# Antibody Fv variants against a mycobacterial DUF732 protein

The target is a DUF732 domain-containing protein from Mycobacteriaceae.

Target sequence: MKYLVGIMLSLAAGAVASATPAAASEDEFVREMQTRYAFLTDGQLRAEGAKICSVLGGGTPASDAVGMVREDLGVSISAAGEIVSAAVVQLGC

Starting Fv, numbered sequentially along each chain: VH: EVQLVQSGAEVKKPGASVKVSCKASGYTFTNHLMHWVRQAPGQGLEWIGGINPKFGRAVYRRKFQGRVTMTADTSTSTVYMELSSLRSEDTAVYYCARQSKHSALDVWGQGTLVTVSS VL: DVQVTQSPSSLSASVGDRVTITCRSSQSVYSPFTGYLLSWYLHKPGKAPQLLIYEASNRESGVPDRFSGSGSGTDFTLTISSLQPEDFATYYCMQVDLAILTFGQGTKVEIK

Folding the sequences together gives this model.
Amino acid sequence: MKYLVGIMLSLAAGAVASATPAAASEDEFVREMQTRYAFLTDGQLRAEGAKICSVLGGGTPASDAVGMVREDLGVSISAAGEIVSAAVVQLGC
Amino acid sequence: EVQLVQSGAEVKKPGASVKVSCKASGYTFTNHLMHWVRQAPGQGLEWIGGINPKFGRAVYRRKFQGRVTMTADTSTSTVYMELSSLRSEDTAVYYCARQSKHSALDVWGQGTLVTVSS
Amino acid sequence: DVQVTQSPSSLSASVGDRVTITCRSSQSVYSPFTGYLLSWYLHKPGKAPQLLIYEASNRESGVPDRFSGSGSGTDFTLTISSLQPEDFATYYCMQVDLAILTFGQGTKVEIK
Repeated sequence: MKYLVGIMLSLAAGAVASATPAAASEDEFVREMQTRYAFLTDGQLRAEGAKICSVLGGGTPASDAVGMVREDLGVSISAAGEIVSAAVVQLGC
Repeated sequence: EVQLVQSGAEVKKPGASVKVSCKASGYTFTNHLMHWVRQAPGQGLEWIGGINPKFGRAVYRRKFQGRVTMTADTSTSTVYMELSSLRSEDTAVYYCARQSKHSALDVWGQGTLVTVSS
Repeated sequence: DVQVTQSPSSLSASVGDRVTITCRSSQSVYSPFTGYLLSWYLHKPGKAPQLLIYEASNRESGVPDRFSGSGSGTDFTLTISSLQPEDFATYYCMQVDLAILTFGQGTKVEIK
């Protein structure tokens, strides 16, 4: 992926892992959710996306993940539900 | 008991700034967005903006962008709204309101009258 | 931005009347998790607004059952089945669209 290679070269000094297909998907998730929910930062969304994938992969029901996101990010059920849904679709969890 | 208690009435000259506080109690302050809504005399309710107290990030209605600043102090469970470059049209009652988990404004402060007069 | 228009701007009614207020948004805003993010408020002079209905049709705790909300898409209705003297107030709908909140202009209900 051309952008992922570019990220690897441009981020070598920044202690950021090399750009991969998963990192590009994560960037898209973060960008889309931050645009929709401007109360949240890129870093907060990135961390929450990873946490969503971890708990779903561990067998946590989606409804419980929504509750987790609501409390972690201080958002409504509708916002938390959209964030979980986007993580599943865009991060592949 | 969930409560929002606002600071007292203010009288200001045009061009000044006003800072209104909203102290929350009875719930986890960082689990809910906080909004500011005003009502000018003879007018309807008007949303000004809101803040996520967990992260201190705010979103403002476009009309107020550049004149309004919202902040949160988690140590005192207090949200602040500062409106600058005041005009007579800014005379209104200003309310803070908590956003519920169902996205509605379920708890409101008592309101703060801000009067802007020459 | 979503625009929200209420109808009528004011009305006069007698105690016991059925009152219907409509709210129309310029675009449909729907959450597959919670439905329509439209809420209704009662506001009396000198008092803070009071939430009546959330998610278009759910009555807030402590709100009398004469208040009901309905609608879908862009068209929503608040109904007061039997108007009481304490229902003299201005009523607002409010639409949530992501991070933005938009109020209707209000409907003043006057008791004859």

All structures and binding effects here are predicted from computer-built interfaces, not measured.

## Round 1: heavy-chain F55W + S100T

The heavy-chain F55W + S100T variant's predicted affinity sinks far below that of the starting Fv, which remains the template, the best design so far. In CDR-H2, F55 rests against target L40, Q44 and L73, while S100 in CDR-H3 only grazes target S76. The variant cannot be placed reliably on the target. Tryptophan may be too bulky here, but the effects of the two mutations cannot be separated.

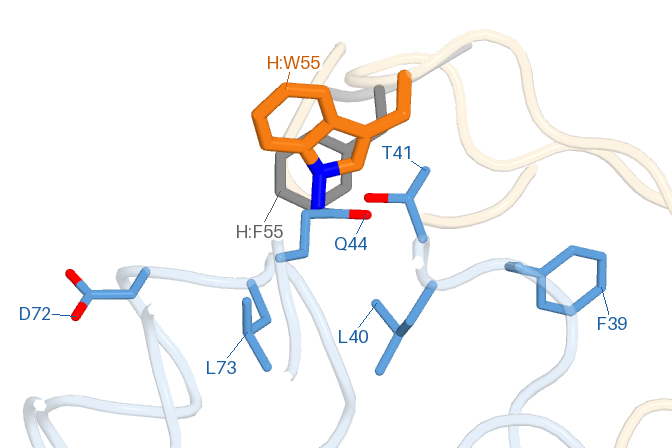
Heavy-chain F55W near target L40, Q44 and L73, with the old side chain gray, the new one orange and target residues blue. These views use one predicted model apiece and draw its polar contacts as dashes; a bond that most other predictions lack is treated as absent in the text.

## Round 2: heavy-chain S100F + light-chain A99P

Heavy-chain S100F + light-chain A99P is predicted to bind far more loosely than the template. S100 lies at the edge of target S76, and A99 in CDR-L3 sits against target F39. No dependable bound structure emerges. Phenylalanine could crowd CDR-H3, or proline, which restricts the backbone and lacks an amide hydrogen, could distort CDR-L3.

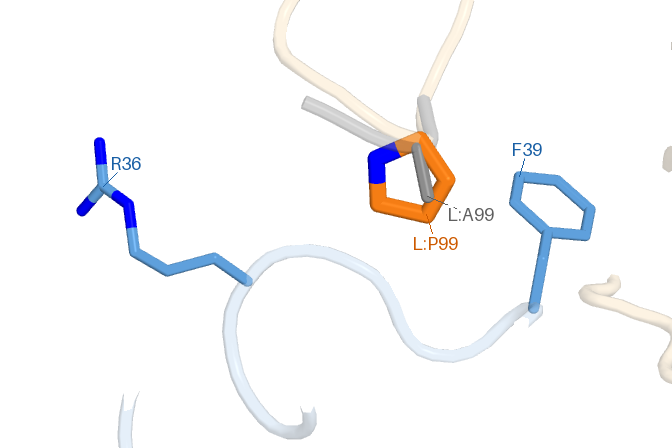
Light-chain A99P, overlaid on the template's pose, near target R36 and F39.

## Round 3: heavy-chain S103D

For the heavy-chain S103D variant, predicted affinity relative to the template rises sharply. Serine at this CDR-H3 position hydrogen-bonds to target S76, whereas aspartate reaches both S76 and S78. Its two carboxylate oxygens can accept bonds from neighboring donors, which plausibly explains the gain. S103D enters the template.

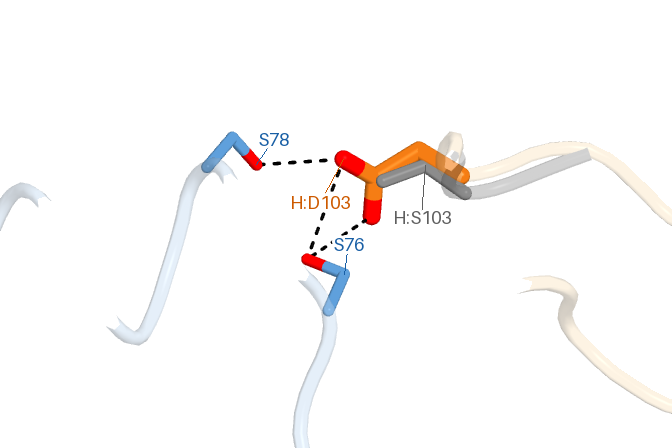
Heavy-chain S103D beside target S76 and S78.

## Round 4: heavy-chain N52D

Where heavy-chain N52D is made, modelled affinity drops steeply. N52 in CDR-H2 contacts target F39 and hydrogen-bonds to the backbone of target L73; the variant has no trustworthy pose. Aspartate has nearly the same shape, but it cannot donate a side-chain hydrogen bond and would bring a negative charge beside an aromatic ring. Either difference could account for the loss.

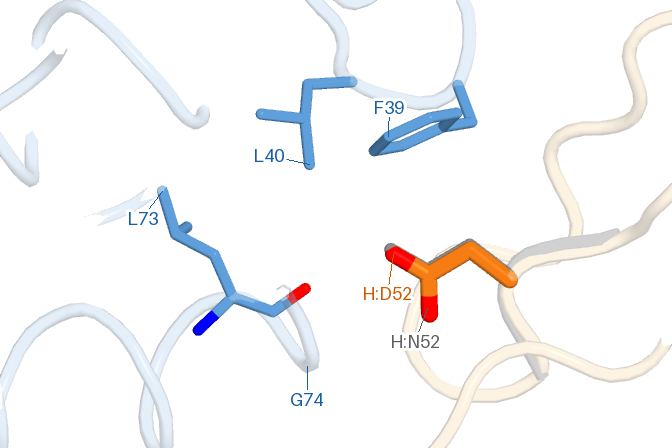
Heavy-chain N52D, overlaid on the template's pose, near target F39 and L73.

## Round 5: heavy-chain K54Y

Predicted affinity for heavy-chain K54Y is severely compromised. K54 in CDR-H2 lies against target D72 and hydrogen-bonds to the backbone at E71 and D72. A flexible, positive side chain suits this acidic helix end, and a rigid, neutral ring probably cannot stand in for it, although the variant's own contacts are uncertain.

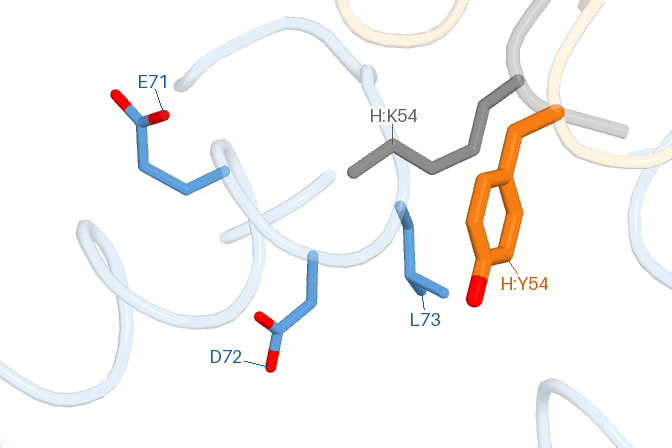
Heavy-chain K54Y beside target E71, D72 and L73.

## Round 6: heavy-chain L33H

As a result of heavy-chain L33H, computed affinity decreases greatly. L33 in CDR-H1 offers a nonpolar surface to target F39. With histidine, no convincing complex is obtained. The flatter, more polar imidazole is presumably a poor replacement for leucine against this ring.

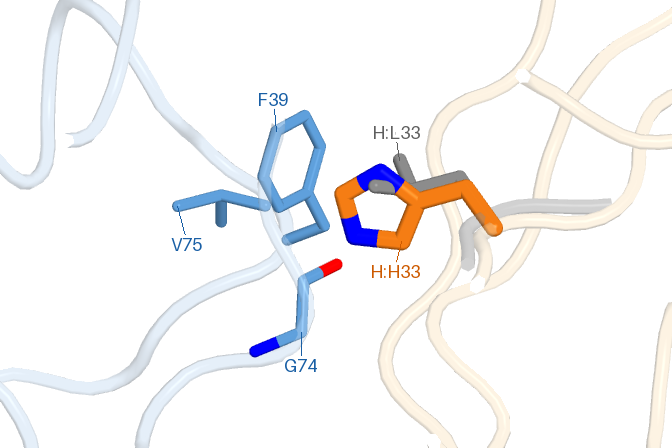
Heavy-chain L33H, overlaid on the template's pose, near target F39, G74 and V75.

## Round 7: heavy-chain H32Y + L33A

The heavy-chain H32Y + L33A variant's expected affinity sinks far below the template's. In CDR-H1, Y32 skims target R70 and G74 as histidine does, and A33 still meets target F39. Heavy-chain K54 even gains a contact with target L73, so the contacts do not explain the loss. Alanine may leave a gap beside F39, but H32Y could also contribute.

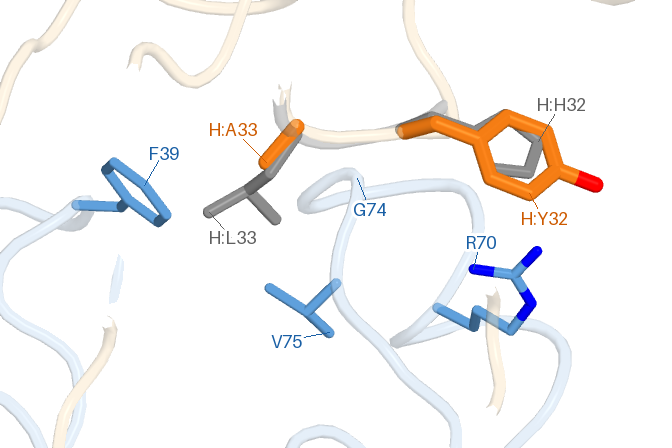
Heavy-chain H32Y + L33A with target F39, R70 and G74.

## Round 8: light-chain L37Q

Light-chain L37Q is modelled as a looser binder than the template. L37 in CDR-L1 fits against target S78, which glutamine hardly reaches. Light-chain S31 gains a hydrogen bond to S78, but heavy-chain D103 loses its own. The new bond apparently does not repay the loss of the leucine packing and the aspartate bond, and L37 stays.

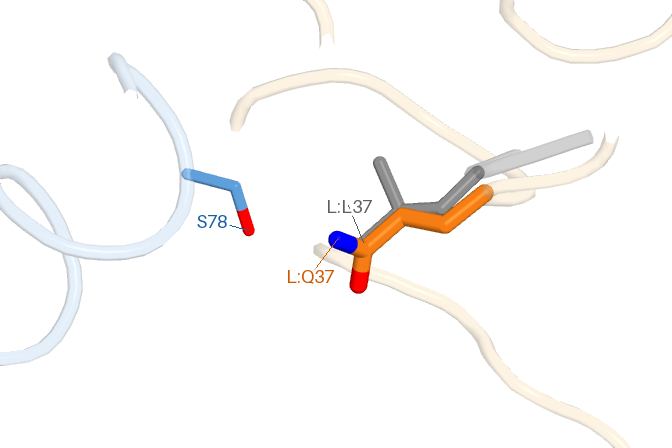
Light-chain L37Q beside target S78.

## Round 9: heavy-chain K101V + light-chain F33W

For heavy-chain K101V + light-chain F33W, predicted affinity rises relative to the template. In CDR-H3, valine keeps lysine's contacts with target R70 and I77, including a bond between its backbone and that of I77. In CDR-L1, F33 touches target G81 and E82, whereas tryptophan covers V66 and G81 and hydrogen-bonds to S85 and the G81 backbone. Either the added bonds or the removal of a positive charge near R70 could help. Both mutations are carried forward.

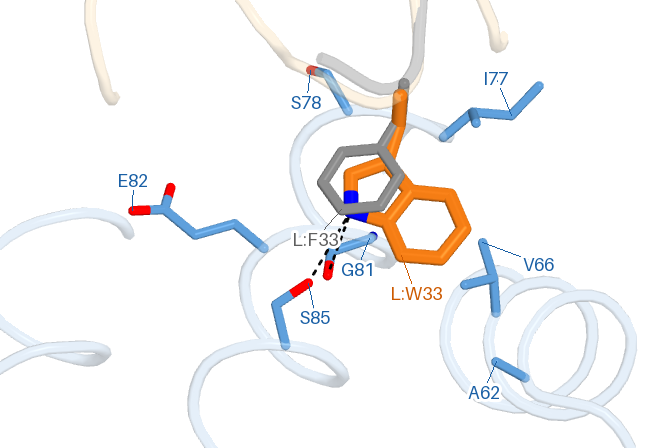
Light-chain F33W near target V66, G81, E82 and S85.

## Round 10: heavy-chain I51Y + K54Q

Where heavy-chain I51Y + K54Q is made, computed affinity slips, and neither CDR-H2 mutation is kept. Neither residue at position 51 has a consistent target contact. Q54 retains the hydrogen bond to the backbone of target E71 but loses both the bond and the packing at D72. This agrees with a preference for lysine, although I51Y may act indirectly.

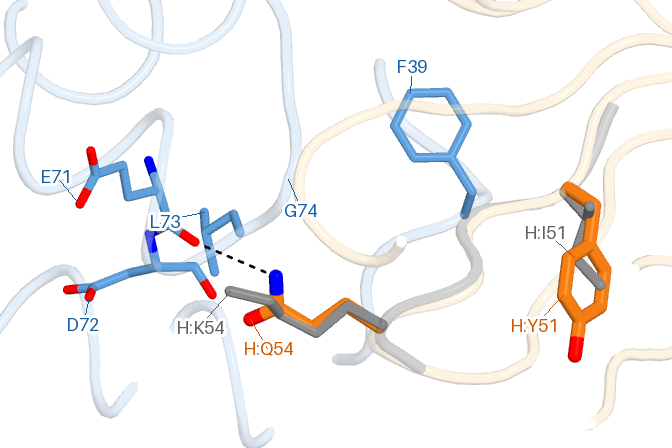
Heavy-chain I51Y + K54Q with target E71, D72 and L73.

## Round 11: light-chain W33S

Modelled affinity for light-chain W33S is heavily compromised. Tryptophan spans target V66 and G81 and bonds to S85 and the G81 backbone, while serine merely brushes G81. The small side chain probably leaves this helical surface uncovered, with its hydroxyl too far away to replace the bonds.

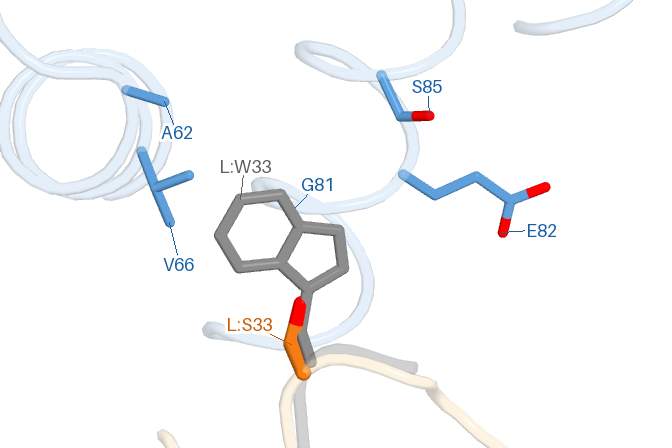
Light-chain W33S near target V66, G81 and S85.

## Round 12: light-chain L98G

As a result of light-chain L98G, predicted affinity increases. L98 in CDR-L3 leans on target R36, and glycine makes only glancing contact with R36 and Y37. Its neighbors, however, now engage R36: light-chain D97 forms a salt bridge, and A99 forms a backbone-to-backbone hydrogen bond. Glycine's small size and flexibility seem to let the loop settle, outweighing the loss of heavy-chain K54's bond to target D72. L98G joins the template.

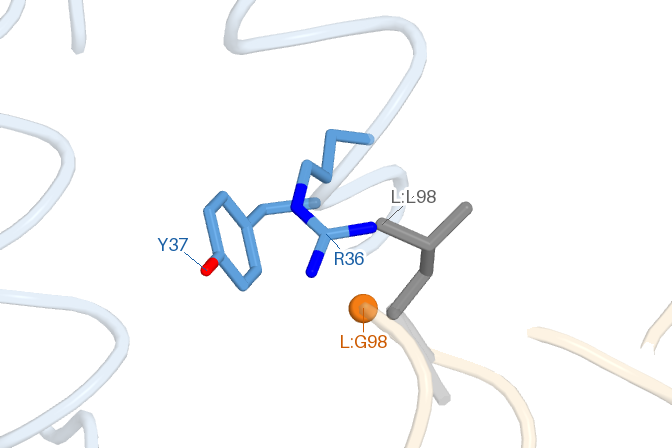
Light-chain L98G beside target R36 and Y37.

## Round 13: heavy-chain V101P + light-chain W33F

The heavy-chain V101P + light-chain W33F variant's predicted affinity stays about level with the template's. Proline preserves the packing against target R70 and I77 and the backbone bond to I77. Phenylalanine keeps contact with target G81 but gives up A62, V66 and both hydrogen bonds. Unless proline compensates, those interactions appear to add little. The template is unchanged.

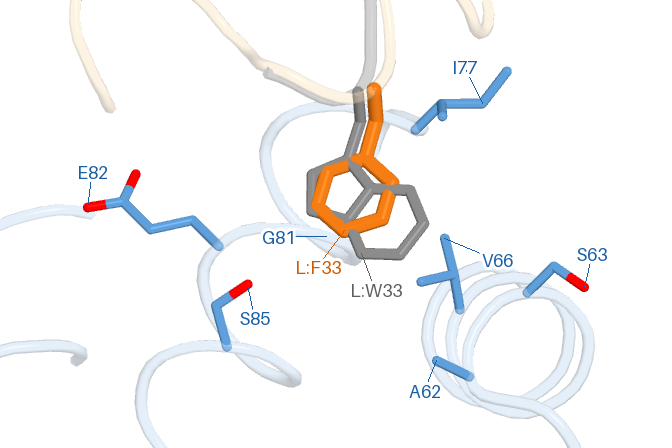
Light-chain W33F near target A62, V66, G81 and S85.

## Round 14: heavy-chain V101I

Heavy-chain V101I is practically indistinguishable from the template in computed affinity. Isoleucine makes the same contacts with target R70 and I77, and heavy-chain K54 regains its bond to the backbone of target D72. Neither that bond nor the extra carbon brings an evident benefit, so valine remains.

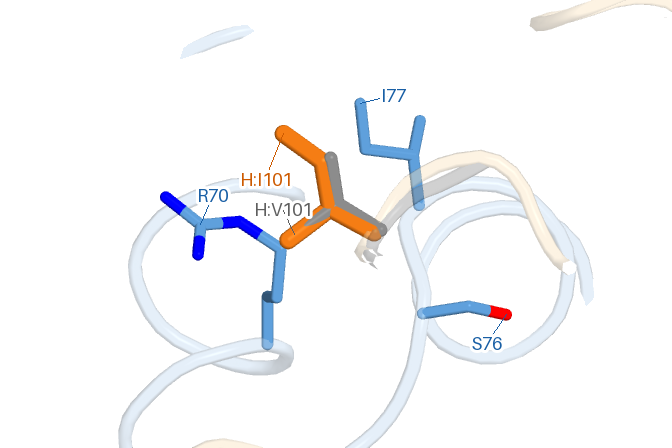
Heavy-chain V101I beside target R70, S76 and I77.

## Round 15: light-chain W33L

For the light-chain W33L variant, expected affinity stays roughly level. Leucine lies against target V66 and I77 and makes neither of tryptophan's hydrogen bonds. Taken with the serine result, this suggests that the position needs nonpolar bulk more than an aromatic ring or a donor. The template keeps W33.

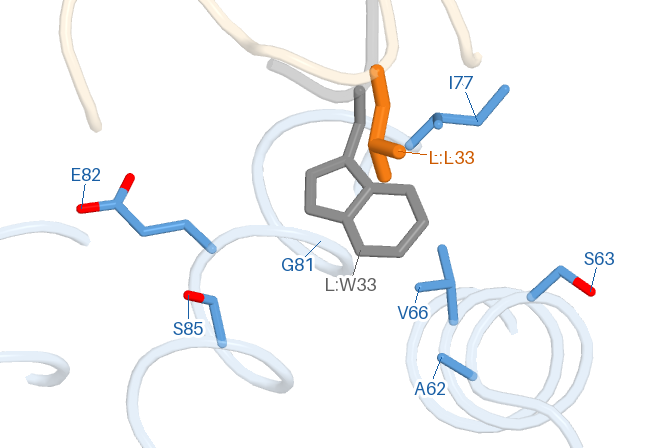
Light-chain W33L near target V66, I77, G81 and S85.

## Round 16: heavy-chain S100F + V101L

Where heavy-chain S100F + V101L is made, modelled affinity is essentially preserved, and the template stands. F100, like serine, scarcely meets target S76, and L101 maintains the packing against target R70 and I77 and the backbone bond. Tolerance of S100F here points toward light-chain A99P as the problem in round 2, although the surrounding sequence differs.

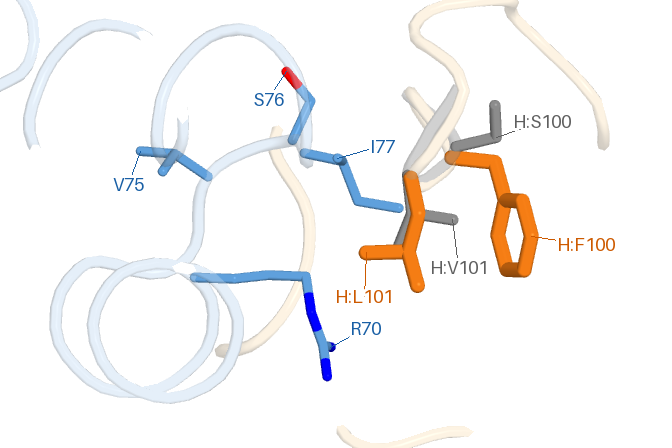
Heavy-chain S100F + V101L with target R70, S76 and I77.

## Round 17: heavy-chain V101P + light-chain D97Y

Predicted affinity for heavy-chain V101P + light-chain D97Y is effectively unaltered. Proline again reproduces valine's contacts. In CDR-L3, tyrosine trades the salt bridge with target R36 for packing against it. Aromatic rings can pair favorably with arginine, so the exchange may be about even. Neither mutation is adopted.

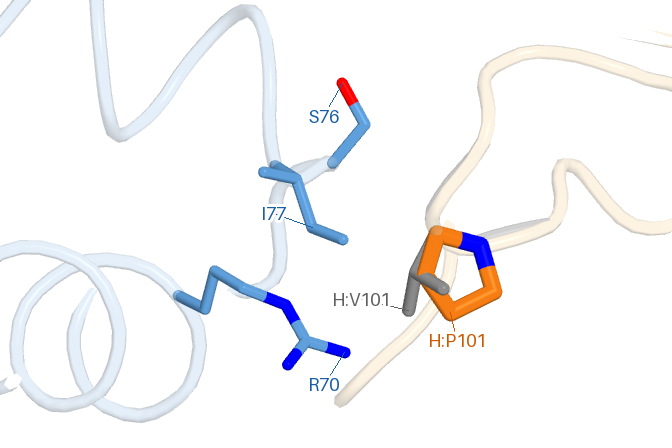
Heavy-chain V101P near target R70, S76 and I77, with the template overlaid on the variant's pose.

## Round 18: light-chain W33Y

With light-chain W33Y, computed affinity holds. Tyrosine loses the contact with target A62 but still covers V66 and G81 and hydrogen-bonds to S85 and the G81 backbone. Its ring appears to supply enough bulk, but it offers no clear advantage and W33 is retained.

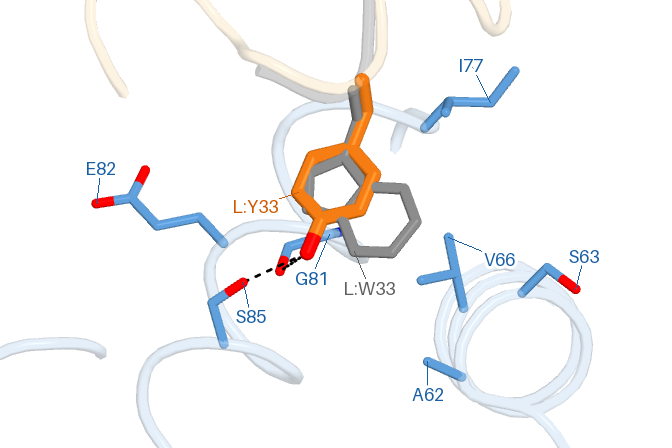
Light-chain W33Y near target A62, V66, G81 and S85.

## Heavy-chain K101V + S103D with light-chain F33W + L98G

The best design overall is the template established in round 12. Its interface is modelled with confidence, and its predicted affinity is far above that of the starting Fv.

Final sequence: VH: EVQLVQSGAEVKKPGASVKVSCKASGYTFTNHLMHWVRQAPGQGLEWIGGINPKFGRAVYRRKFQGRVTMTADTSTSTVYMELSSLRSEDTAVYYCARQSVHDALDVWGQGTLVTVSS VL: DVQVTQSPSSLSASVGDRVTITCRSSQSVYSPWTGYLLSWYLHKPGKAPQLLIYEASNRESGVPDRFSGSGSGTDFTLTISSLQPEDFATYYCMQVDGAILTFGQGTKVEIK

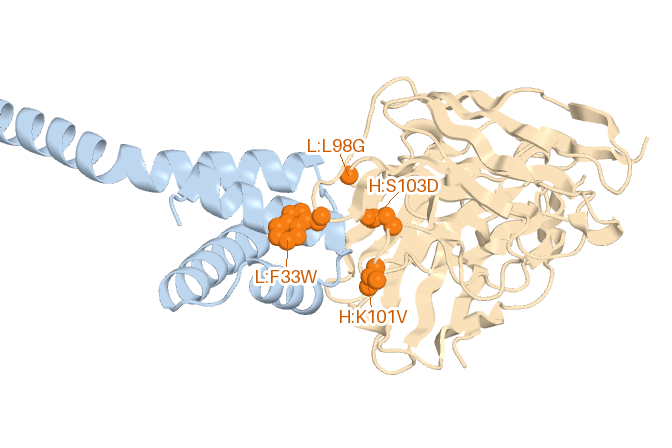
The whole final complex, with the target pale blue, the binder pale orange and side chains that differ from the start as orange spheres.

## What this target wants from a binder

Around the target loop bearing F39 and L40, the predictions favor a close, largely nonpolar fit. Heavy-chain L33, N52, F55, R57 and V59 and light-chain A99 line this site, although R57 and V59 are untested. Histidine at heavy-chain 33 and aspartate at 52 are strongly disfavored. Heavy-chain L33A and F55W and light-chain A99P are suspect, but each appears only with a second mutation. Beside target E71 and D72, lysine is the preferred residue at heavy-chain 54.

At target S76 and S78, the predictions favor aspartate at heavy-chain 103, with leucine rather than glutamine at light-chain 37. Heavy-chain 101 bonds to target I77 through its backbone, which may explain why variants carrying valine, isoleucine, leucine or proline fare alike.

Near target V66 and G81, light-chain 33 needs a sizeable hydrophobic side chain in these models: tryptophan, tyrosine and leucine all serve, whereas serine is to be avoided. At target R36, the predictions favor glycine over leucine at light-chain 98, apparently because it lets light-chain D97 and the A99 backbone make the contacts.